The target is a FAS1 domain-containing protein: MPNLLQTASEAGSFKTLLSAIEKAGISAELENTEGSFTLLAPTDDAFSKLPEEKLNELLEDLPKLRRVLSYHVLDGDVRFEDLTEIFEAPTLEGSIIAVDHEGGIKVNDVPVTKADILADNGVIHAIDGVLMPAILAGS

The starting antibody Fv, numbered sequentially along its heavy (H:) and light (L:) chains, is: VH: QVQLVQSGAEVKKPGASVKVSCKASGYTFDIFPINWVRQAPGQGLEWMGEIPSNDRPAYYDEKFQGRVTMTRDTSISTAYMELSRLRSDDTAVYYCARRVKKNGKRGRYWGQGTTVTVSS VL: DIQMTQSPSFLSASVGDRVTITCRASQSVDLVLAWYQQKPEKAPKRLIYKASTLESGVPSRFSGSGSGTEFTLTISSLQPEDFATYYCQQKYDYPRTFGQGTKLEIK

Folding the sequences together gives this model.
Amino acid sequence: MPNLLQTASEAGSFKTLLSAIEKAGISAELENTEGSFTLLAPTDDAFSKLPEEKLNELLEDLPKLRRVLSYHVLDGDVRFEDLTEIFEAPTLEGSIIAVDHEGGIKVNDVPVTKADILADNGVIHAIDGVLMPAILAGS
Amino acid sequence: QVQLVQSGAEVKKPGASVKVSCKASGYTFDIFPINWVRQAPGQGLEWMGEIPSNDRPAYYDEKFQGRVTMTRDTSISTAYMELSRLRSDDTAVYYCARRVKKNGKRGRYWGQGTTVTVSS
Amino acid sequence: DIQMTQSPSFLSASVGDRVTITCRASQSVDLVLAWYQQKPEKAPKRLIYKASTLESGVPSRFSGSGSGTEFTLTISSLQPEDFATYYCQQKYDYPRTFGQGTKLEIK
Repeated sequence: MPNLLQTASEAGSFKTLLSAIEKAGISAELENTEGSFTLLAPTDDAFSKLPEEKLNELLEDLPKLRRVLSYHVLDGDVRFEDLTEIFEAPTLEGSIIAVDHEGGIKVNDVPVTKADILADNGVIHAIDGVLMPAILAGS
Repeated sequence: QVQLVQSGAEVKKPGASVKVSCKASGYTFDIFPINWVRQAPGQGLEWMGEIPSNDRPAYYDEKFQGRVTMTRDTSISTAYMELSRLRSDDTAVYYCARRVKKNGKRGRYWGQGTTVTVSS
Repeated sequence: DIQMTQSPSFLSASVGDRVTITCRASQSVDLVLAWYQQKPEKAPKRLIYKASTLESGVPSRFSGSGSGTEFTLTISSLQPEDFATYYCQQKYDYPRTFGQGTKLEIK
């Protein structure tokens, strides 16, 4: 069974995310099979909503990029059924994401557009926006 | 081994209160809410409410508004459901249910049920 | 509240039969629909979540389909252990309502 990164690559809609992961040098962490991860994966359409200047700034600042990417990773196997029940989840960045499940599933107000894309070391949920930890999002 | 063990059967008079406990063992209870569901004799399942793992208030079905209180004590991995001003139509089996995640295993576990009988 | 209506309420069938139980929601619940099996004097057991995803350990003769307001549980070839009461539940919104149940009895 393919791992998270192979599965995301095969889906074909996460090209910007995968390029960012490679550039940040965190591929090995996400290929670790000792546990399970949940990848909240912005689609290429989700990245297109980011102002071009902001995206370029993020990609040029590798410590910031690693932090933002780690904020998209949950430690453990958090599936669709869990997202319908929980109100927050801790991330590898260290801060939490908020989960809203009234009338659909959102993480930090970003819709989950496709859930439970399974891989051998976790699960991928496609999301319609890029998540920013609060410390980096403060204007 | 994950287990949800509920308190024993209760017989109550109308107007009294009952407090049912649900103790979990064999896993860390941290992010998953606890649900309470009841079933009157010969009837279907009825969702009563849930208590989240965070600081959010419990959600109750409006049928129980003002009569139900759901609480938890994470230090002993125990949840409670208290139903007041009992009526004869509150006679039911009361279940707790929670999501469990342990060592890569996934599951939804139900307690064994607590029979509450309300009779004069 | 989102009302969940199952049909039929009662079904009589023989071992080996194919049976279908439907669940209708009063408004869209997207895919946030689960199916439960309950045997007498036992707690319910979840069979299916996200409308069509089988719980671990559930036999492949069980299948679920549907989205939005119409959902179906199918048992392709009934076994003796499948005679039980079946419930749908939506978890799209609060309260997390159940259908009224479908009792499946041996013919």

Every statement about binding rests on scoring the interfaces of predicted structures, so neither structures nor outcomes are measured.

## Trial 1: H:Pro52 and L:Tyr92

With serine in place of H:Pro52 and arginine in place of L:Tyr92, predicted affinity decreases. The first edit frees the CDR-H2 backbone from a proline ring, and the second trades an aromatic ring in CDR-L3 for a positive charge. Neither design docks convincingly, so contacts cannot explain the difference. The starting design remains the parent sequence, which only a superior variant replaces.

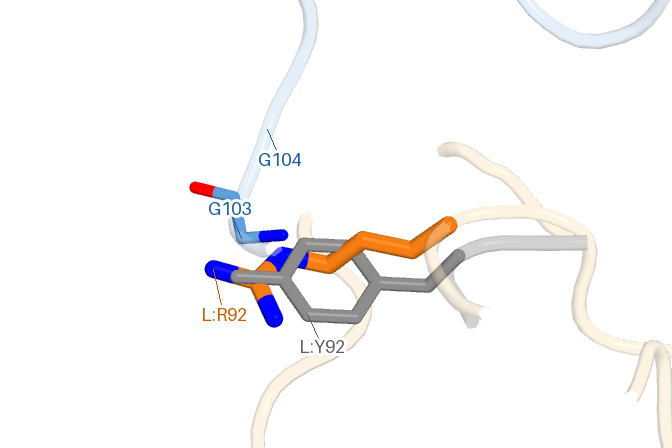
Arginine (orange) in place of L:Tyr92 (gray), with target Gly103 and Gly104 (blue). Dashes in these pictures mark polar contacts in a single prediction; only those that persist from model to model count as bonds in the text.

## Trial 2: H:Arg106 and L:Tyr94

Lysine in place of H:Arg106, together with threonine in place of L:Tyr94, gives a poorer predicted binder. CDR-H3 keeps its charge but loses the branched hydrogen-bonding group of arginine, while CDR-L3 loses a broad ring. Either loss could matter, and the models are too uncertain to separate them.

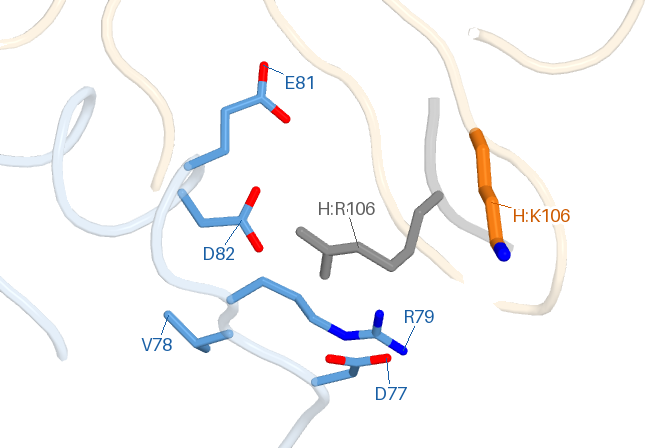
Lysine in place of H:Arg106, with target Asp77, Arg79, Glu81 and Asp82.

## Trial 3: H:Arg108 and L:Tyr92

The variant with lysine in place of H:Arg108 and leucine in place of L:Tyr92 is inferior by the score. Preserving positive charge in CDR-H3 and hydrophobic character in CDR-L3 is apparently not enough, although no dependable contacts show why.

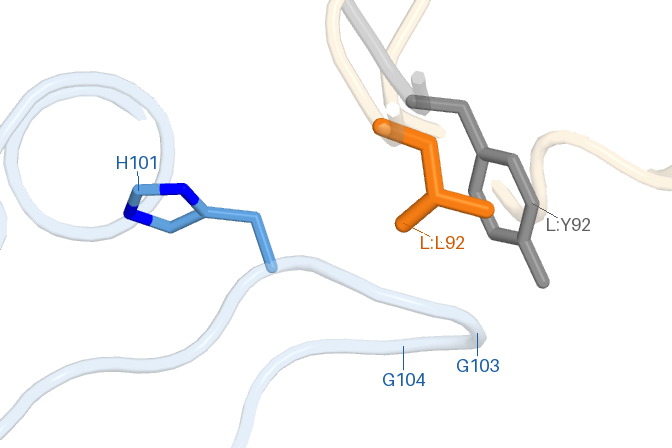
Leucine in place of L:Tyr92, with target His101, Gly103 and Gly104.

## Trial 4: H:Ile31 and L:Lys91

Combining phenylalanine in place of H:Ile31 with histidine in place of L:Lys91 is expected to hurt. CDR-H1 gains bulk, and CDR-L3 exchanges a long, charged side chain for a shorter, mostly neutral ring. With the binding mode unsettled, neither size nor charge can be singled out.

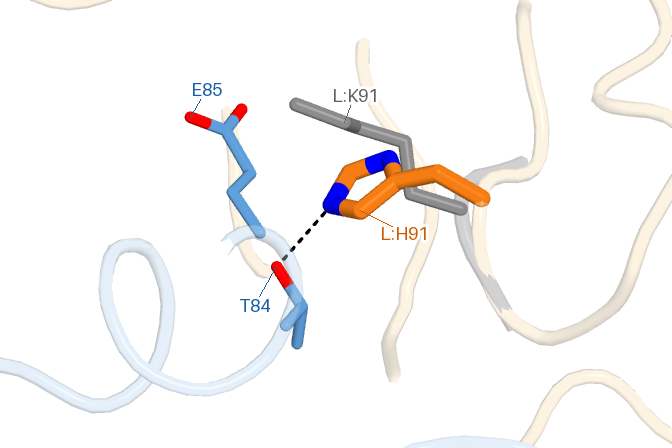
Histidine in place of L:Lys91, with target Thr84 and Glu85.

## Trial 5: H:Asn54

With tryptophan in place of H:Asn54, the antibody is predicted to bind worse. This CDR-H2 position may suit a compact polar amide better than a bulky indole, an inference drawn from chemistry because neither complex is reliably modelled.

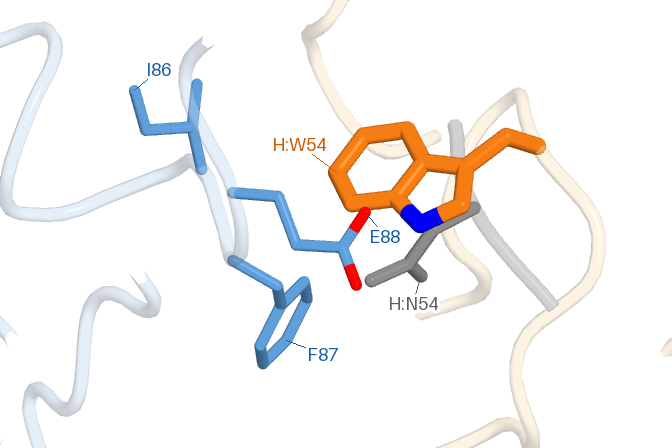
Tryptophan in place of H:Asn54, with target Ile86, Phe87 and Glu88.

## Trial 6: L:Tyr92

Arginine in place of L:Tyr92, now tested alone, is inferior by the score. The edit is therefore unfavorable even without its partner from trial 1. A flexible cation may be a poor substitute for a flat ring here, though the geometry remains uncertain.

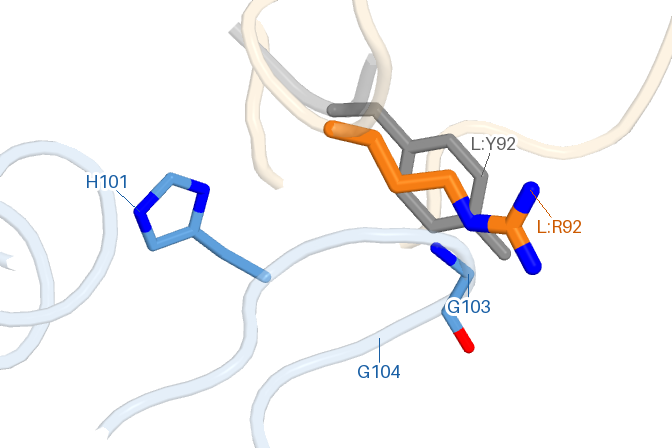
Arginine in place of L:Tyr92, with target His101, Gly103 and Gly104.

## Trial 7: L:Tyr49

With arginine in place of L:Tyr49, predicted affinity decreases. This framework position borders CDR-L2. No trustworthy contacts are available, but as in trial 6, gaining positive charge at the cost of an aromatic surface appears to be a poor exchange.

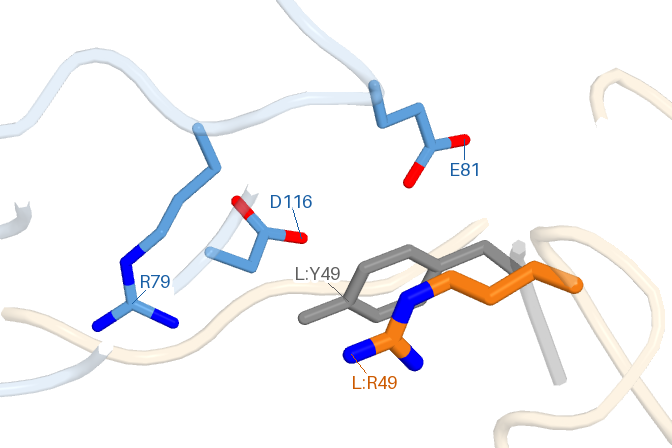
Arginine in place of L:Tyr49, with target Arg79, Glu81 and Asp116.

## Trial 8: H:Arg56

Tyrosine in place of H:Arg56 leaves predicted affinity essentially unchanged, and the parent sequence keeps arginine. Both side chains offer a flat group for packing, which might explain the tolerance in CDR-H2, but the antibody's placement is still unresolved.

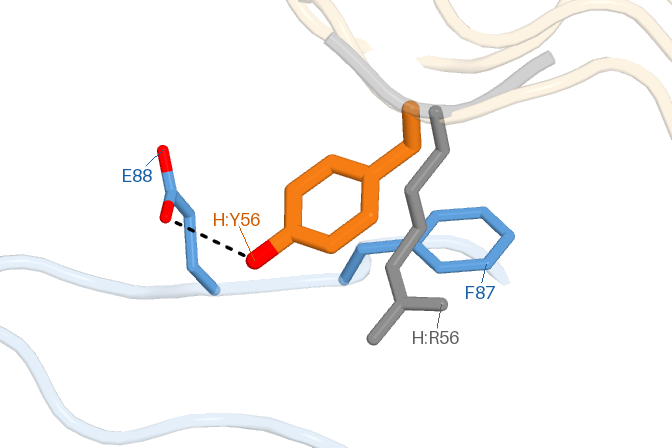
Tyrosine in place of H:Arg56, with target Phe87 and Glu88.

## Trial 9: H:Phe32 and L:Val32

Threonine in place of H:Phe32 and glutamate in place of L:Val32 together make a poorer predicted binder. Both CDR-H1 and CDR-L1 become more polar. Lost hydrophobic surface is a plausible cause, with no firm model to confirm it.

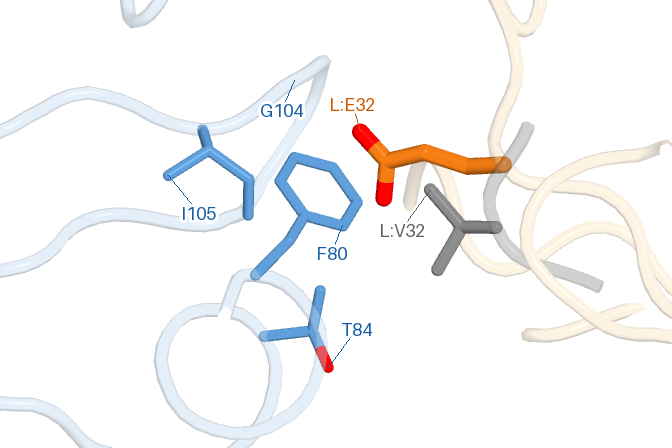
Glutamate in place of L:Val32, with target Phe80, Thr84, Gly104 and Ile105.

## Trial 10: L:Tyr92 and L:Arg96

A design carrying lysine in place of L:Tyr92 and tryptophan in place of L:Arg96 is predicted to bind worse. An aromatic ring and a positive charge effectively swap positions within CDR-L3. Their arrangement may thus matter beyond net charge, although their target partners cannot be assigned.

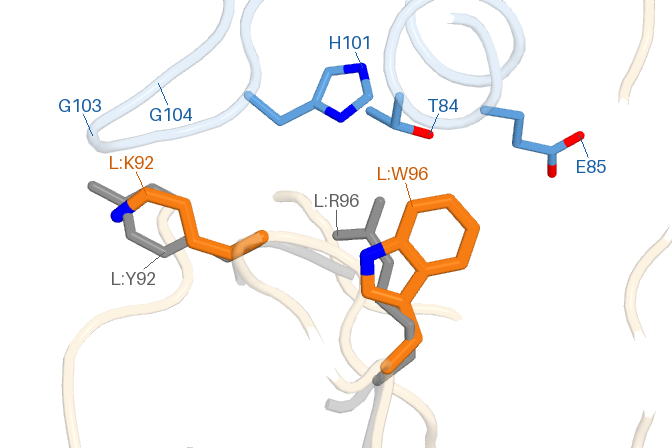
Lysine in place of L:Tyr92 and tryptophan in place of L:Arg96, with target Thr84, Glu85 and Gly103.

## Trial 11: H:Lys101

Asparagine in place of H:Lys101 is about equal by the score and is not carried forward. This CDR-H3 charge seems dispensable, at least while the antibody has no well-defined position on the target.

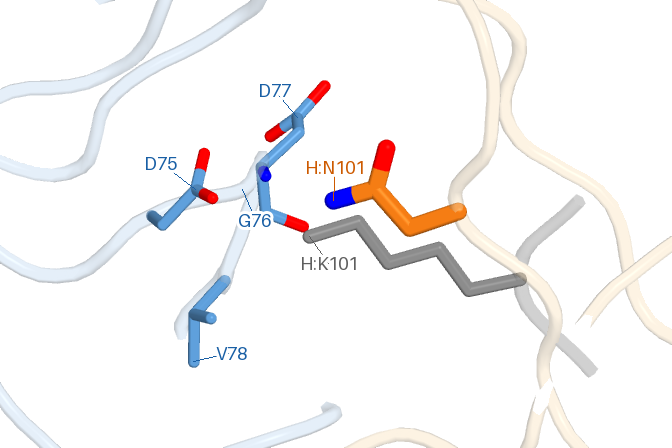
Asparagine in place of H:Lys101, with target Asp75, Gly76, Asp77 and Val78.

## Trial 12: H:Lys101 and H:Arg108

Isoleucine in place of H:Lys101, paired with tyrosine in place of H:Arg108, is expected to hurt. CDR-H3 loses two positive charges. Trial 11 suggests that the first can be spared, which casts suspicion on H:Arg108, but isoleucine could carry its own cost. The uncertain models leave the question open.

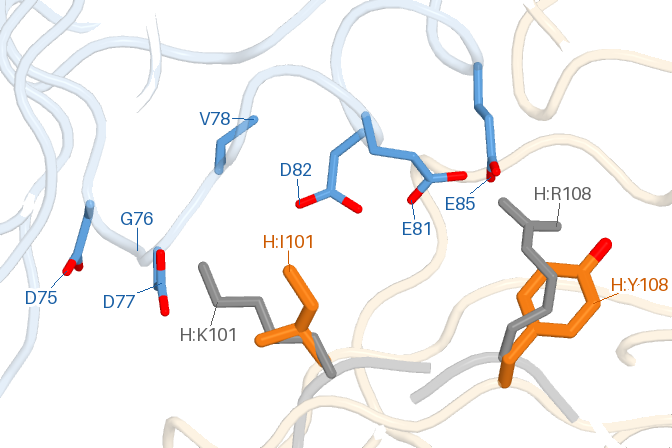
Isoleucine in place of H:Lys101 and tyrosine in place of H:Arg108, with target Asp77, Glu81, Asp82 and Glu85.

## Trial 13: H:Arg99

With leucine in place of H:Arg99, predicted affinity increases, and the variant becomes the parent sequence. The complex now has a credible geometry, in which this CDR-H3 leucine rests against target Glu81.

Arginine might seem the natural partner for glutamate, but glutamate also has methylene groups that can pack against a nonpolar neighbor. Leucine probably fits a space where arginine is too long or too costly to strip of water. The arginine's own contacts are unknown, so this remains an inference.

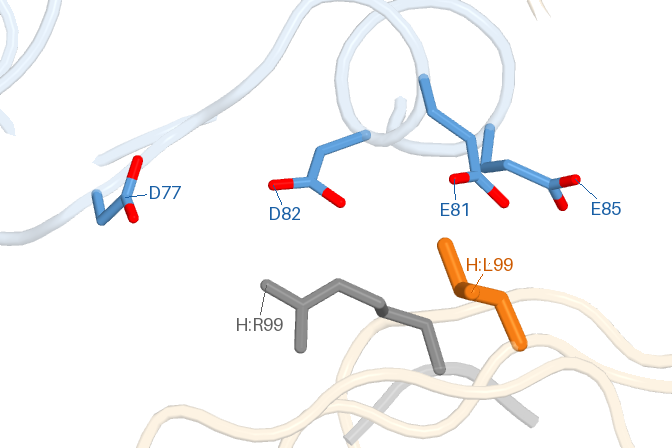
Leucine in place of H:Arg99, with target Asp77, Glu81, Asp82 and Glu85.

## Trial 14: L:Tyr92

Histidine in place of L:Tyr92 yields a poorer predicted binder than the new parent sequence, so tyrosine stays. Tyrosine lies against target Gly103 and Gly104, and its backbone hydrogen bonds to both. Histidine keeps the packing and backbone pairing only at Gly103, although it still makes a hydrogen bond to the Gly104 backbone.

Glycines leave the main chain exposed, and the larger ring may cover it better. Changes elsewhere could also contribute: H:Asn54 gains a hydrogen bond to target Glu88, while H:Arg108 loses its salt bridge to target Glu81.

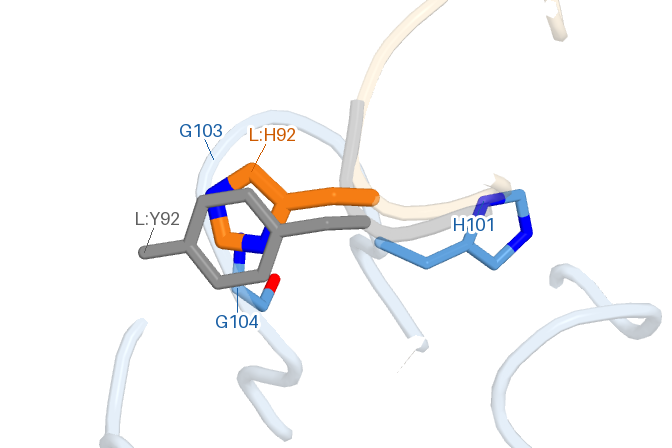
Histidine in place of L:Tyr92, with target His101, Gly103 and Gly104.

## Trial 15: L:Leu31 and L:Asp93

The design with glutamate in place of L:Leu31 and methionine in place of L:Asp93 is superior by the score, and both edits enter the parent sequence. The CDR-L1 position makes no lasting target contact with either side chain. In CDR-L3, aspartate touches target Glu102 and Gly103 and hydrogen bonds to the Gly103 backbone, but it holds a negative charge close to that of Glu102. Methionine packs against Glu102 without that conflict.

Nearby, L:Tyr94 gains a backbone hydrogen bond to target Glu102. The salt bridges from H:Arg108 to target Glu81 and from L:Lys50 to target Asp116 disappear. Relief of repulsion plausibly outweighs these losses, although neither edit is tested alone.

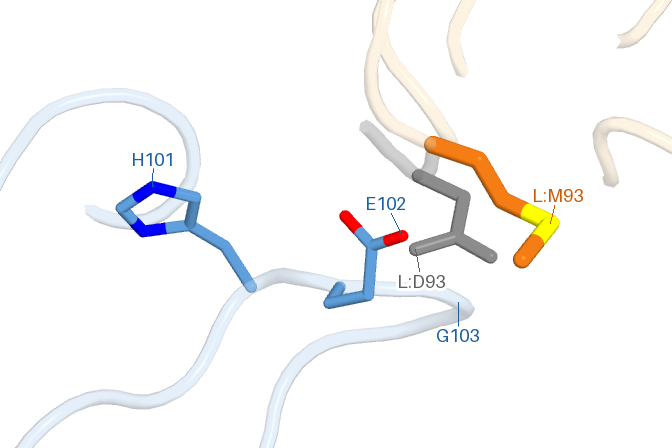
Methionine in place of L:Asp93, with target His101, Glu102 and Gly103.

## Trial 16: H:Glu50 and L:Tyr92

Leucine in place of H:Glu50, combined with histidine in place of L:Tyr92, gives a better predicted binder, and both edits are kept. In CDR-H2, glutamate only grazes target Phe87, whereas leucine packs against the ring, a natural nonpolar pairing. Histidine retains backbone pairing and packing with target Gly103, but gives up a further hydrogen bond there and the packing against target Gly104.

Elsewhere, L:Lys50 regains its salt bridge to target Asp116, and L:Lys91 gains a salt bridge to target Glu81 and a hydrogen bond to target Thr84. H:Leu99 loses contact with target Asp82. Since histidine alone is unfavorable in trial 14, leucine may be driving the gain, but the parent sequence has changed and no variant isolates that edit.

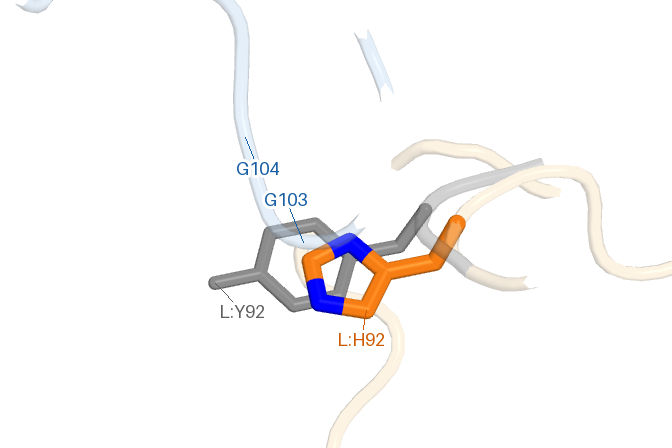
Histidine in place of L:Tyr92, with target Gly103 and Gly104.

## The resulting design

The trial 16 design is the best overall, with a confidently modelled interface, and is predicted to bind far better than the start. It carries H:Leu50, H:Leu99, L:Glu31, L:His92 and L:Met93: VH: QVQLVQSGAEVKKPGASVKVSCKASGYTFDIFPINWVRQAPGQGLEWMGLIPSNDRPAYYDEKFQGRVTMTRDTSISTAYMELSRLRSDDTAVYYCARLVKKNGKRGRYWGQGTTVTVSS VL: DIQMTQSPSFLSASVGDRVTITCRASQSVDEVLAWYQQKPEKAPKRLIYKASTLESGVPSRFSGSGSGTEFTLTISSLQPEDFATYYCQQKHMYPRTFGQGTKLEIK

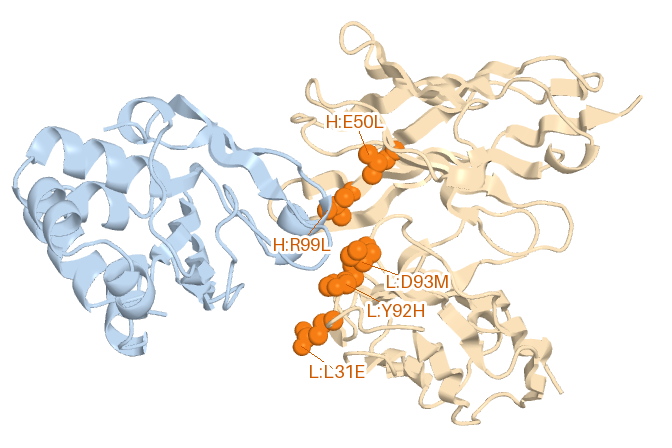
The final complex, with the target pale blue, the binder pale orange and side chains that differ from the start as orange spheres.

The predictions favor a binder that meets this acidic surface with well-placed positive charges. H:Arg106 forms salt bridges with target Asp77 and Asp82, L:Arg46 and L:Lys91 with target Glu81, and L:Lys50 with target Asp116. Target Glu85 pairs with H:Arg108, L:Lys91 and L:Arg96. H:Lys101 also reaches target Asp82, though asparagine is tolerated there in the starting design.

Among these charges, the models favor nonpolar packing. The clearest case is H:Leu99, against target Glu81 and Glu85. H:Leu50, H:Pro33 and H:Pro52 gather around target Phe87, H:Ile31 and H:Phe32 meet target Ile86, and L:Val32 meets target Phe80. The target loop from His101 to Gly103 suits the largely uncharged L:His92, L:Met93 and L:Tyr94, which supply packing and backbone hydrogen bonds, while target Glu88 suits the small polar H:Asn54.

The predictions argue against tryptophan in place of H:Asn54 and, less certainly, against acidic side chains facing target Glu102 or Phe87. They also discourage adding positive charge indiscriminately: even on this acidic site, arginine is inferior by the score to H:Leu99, L:Tyr49 and L:Tyr92.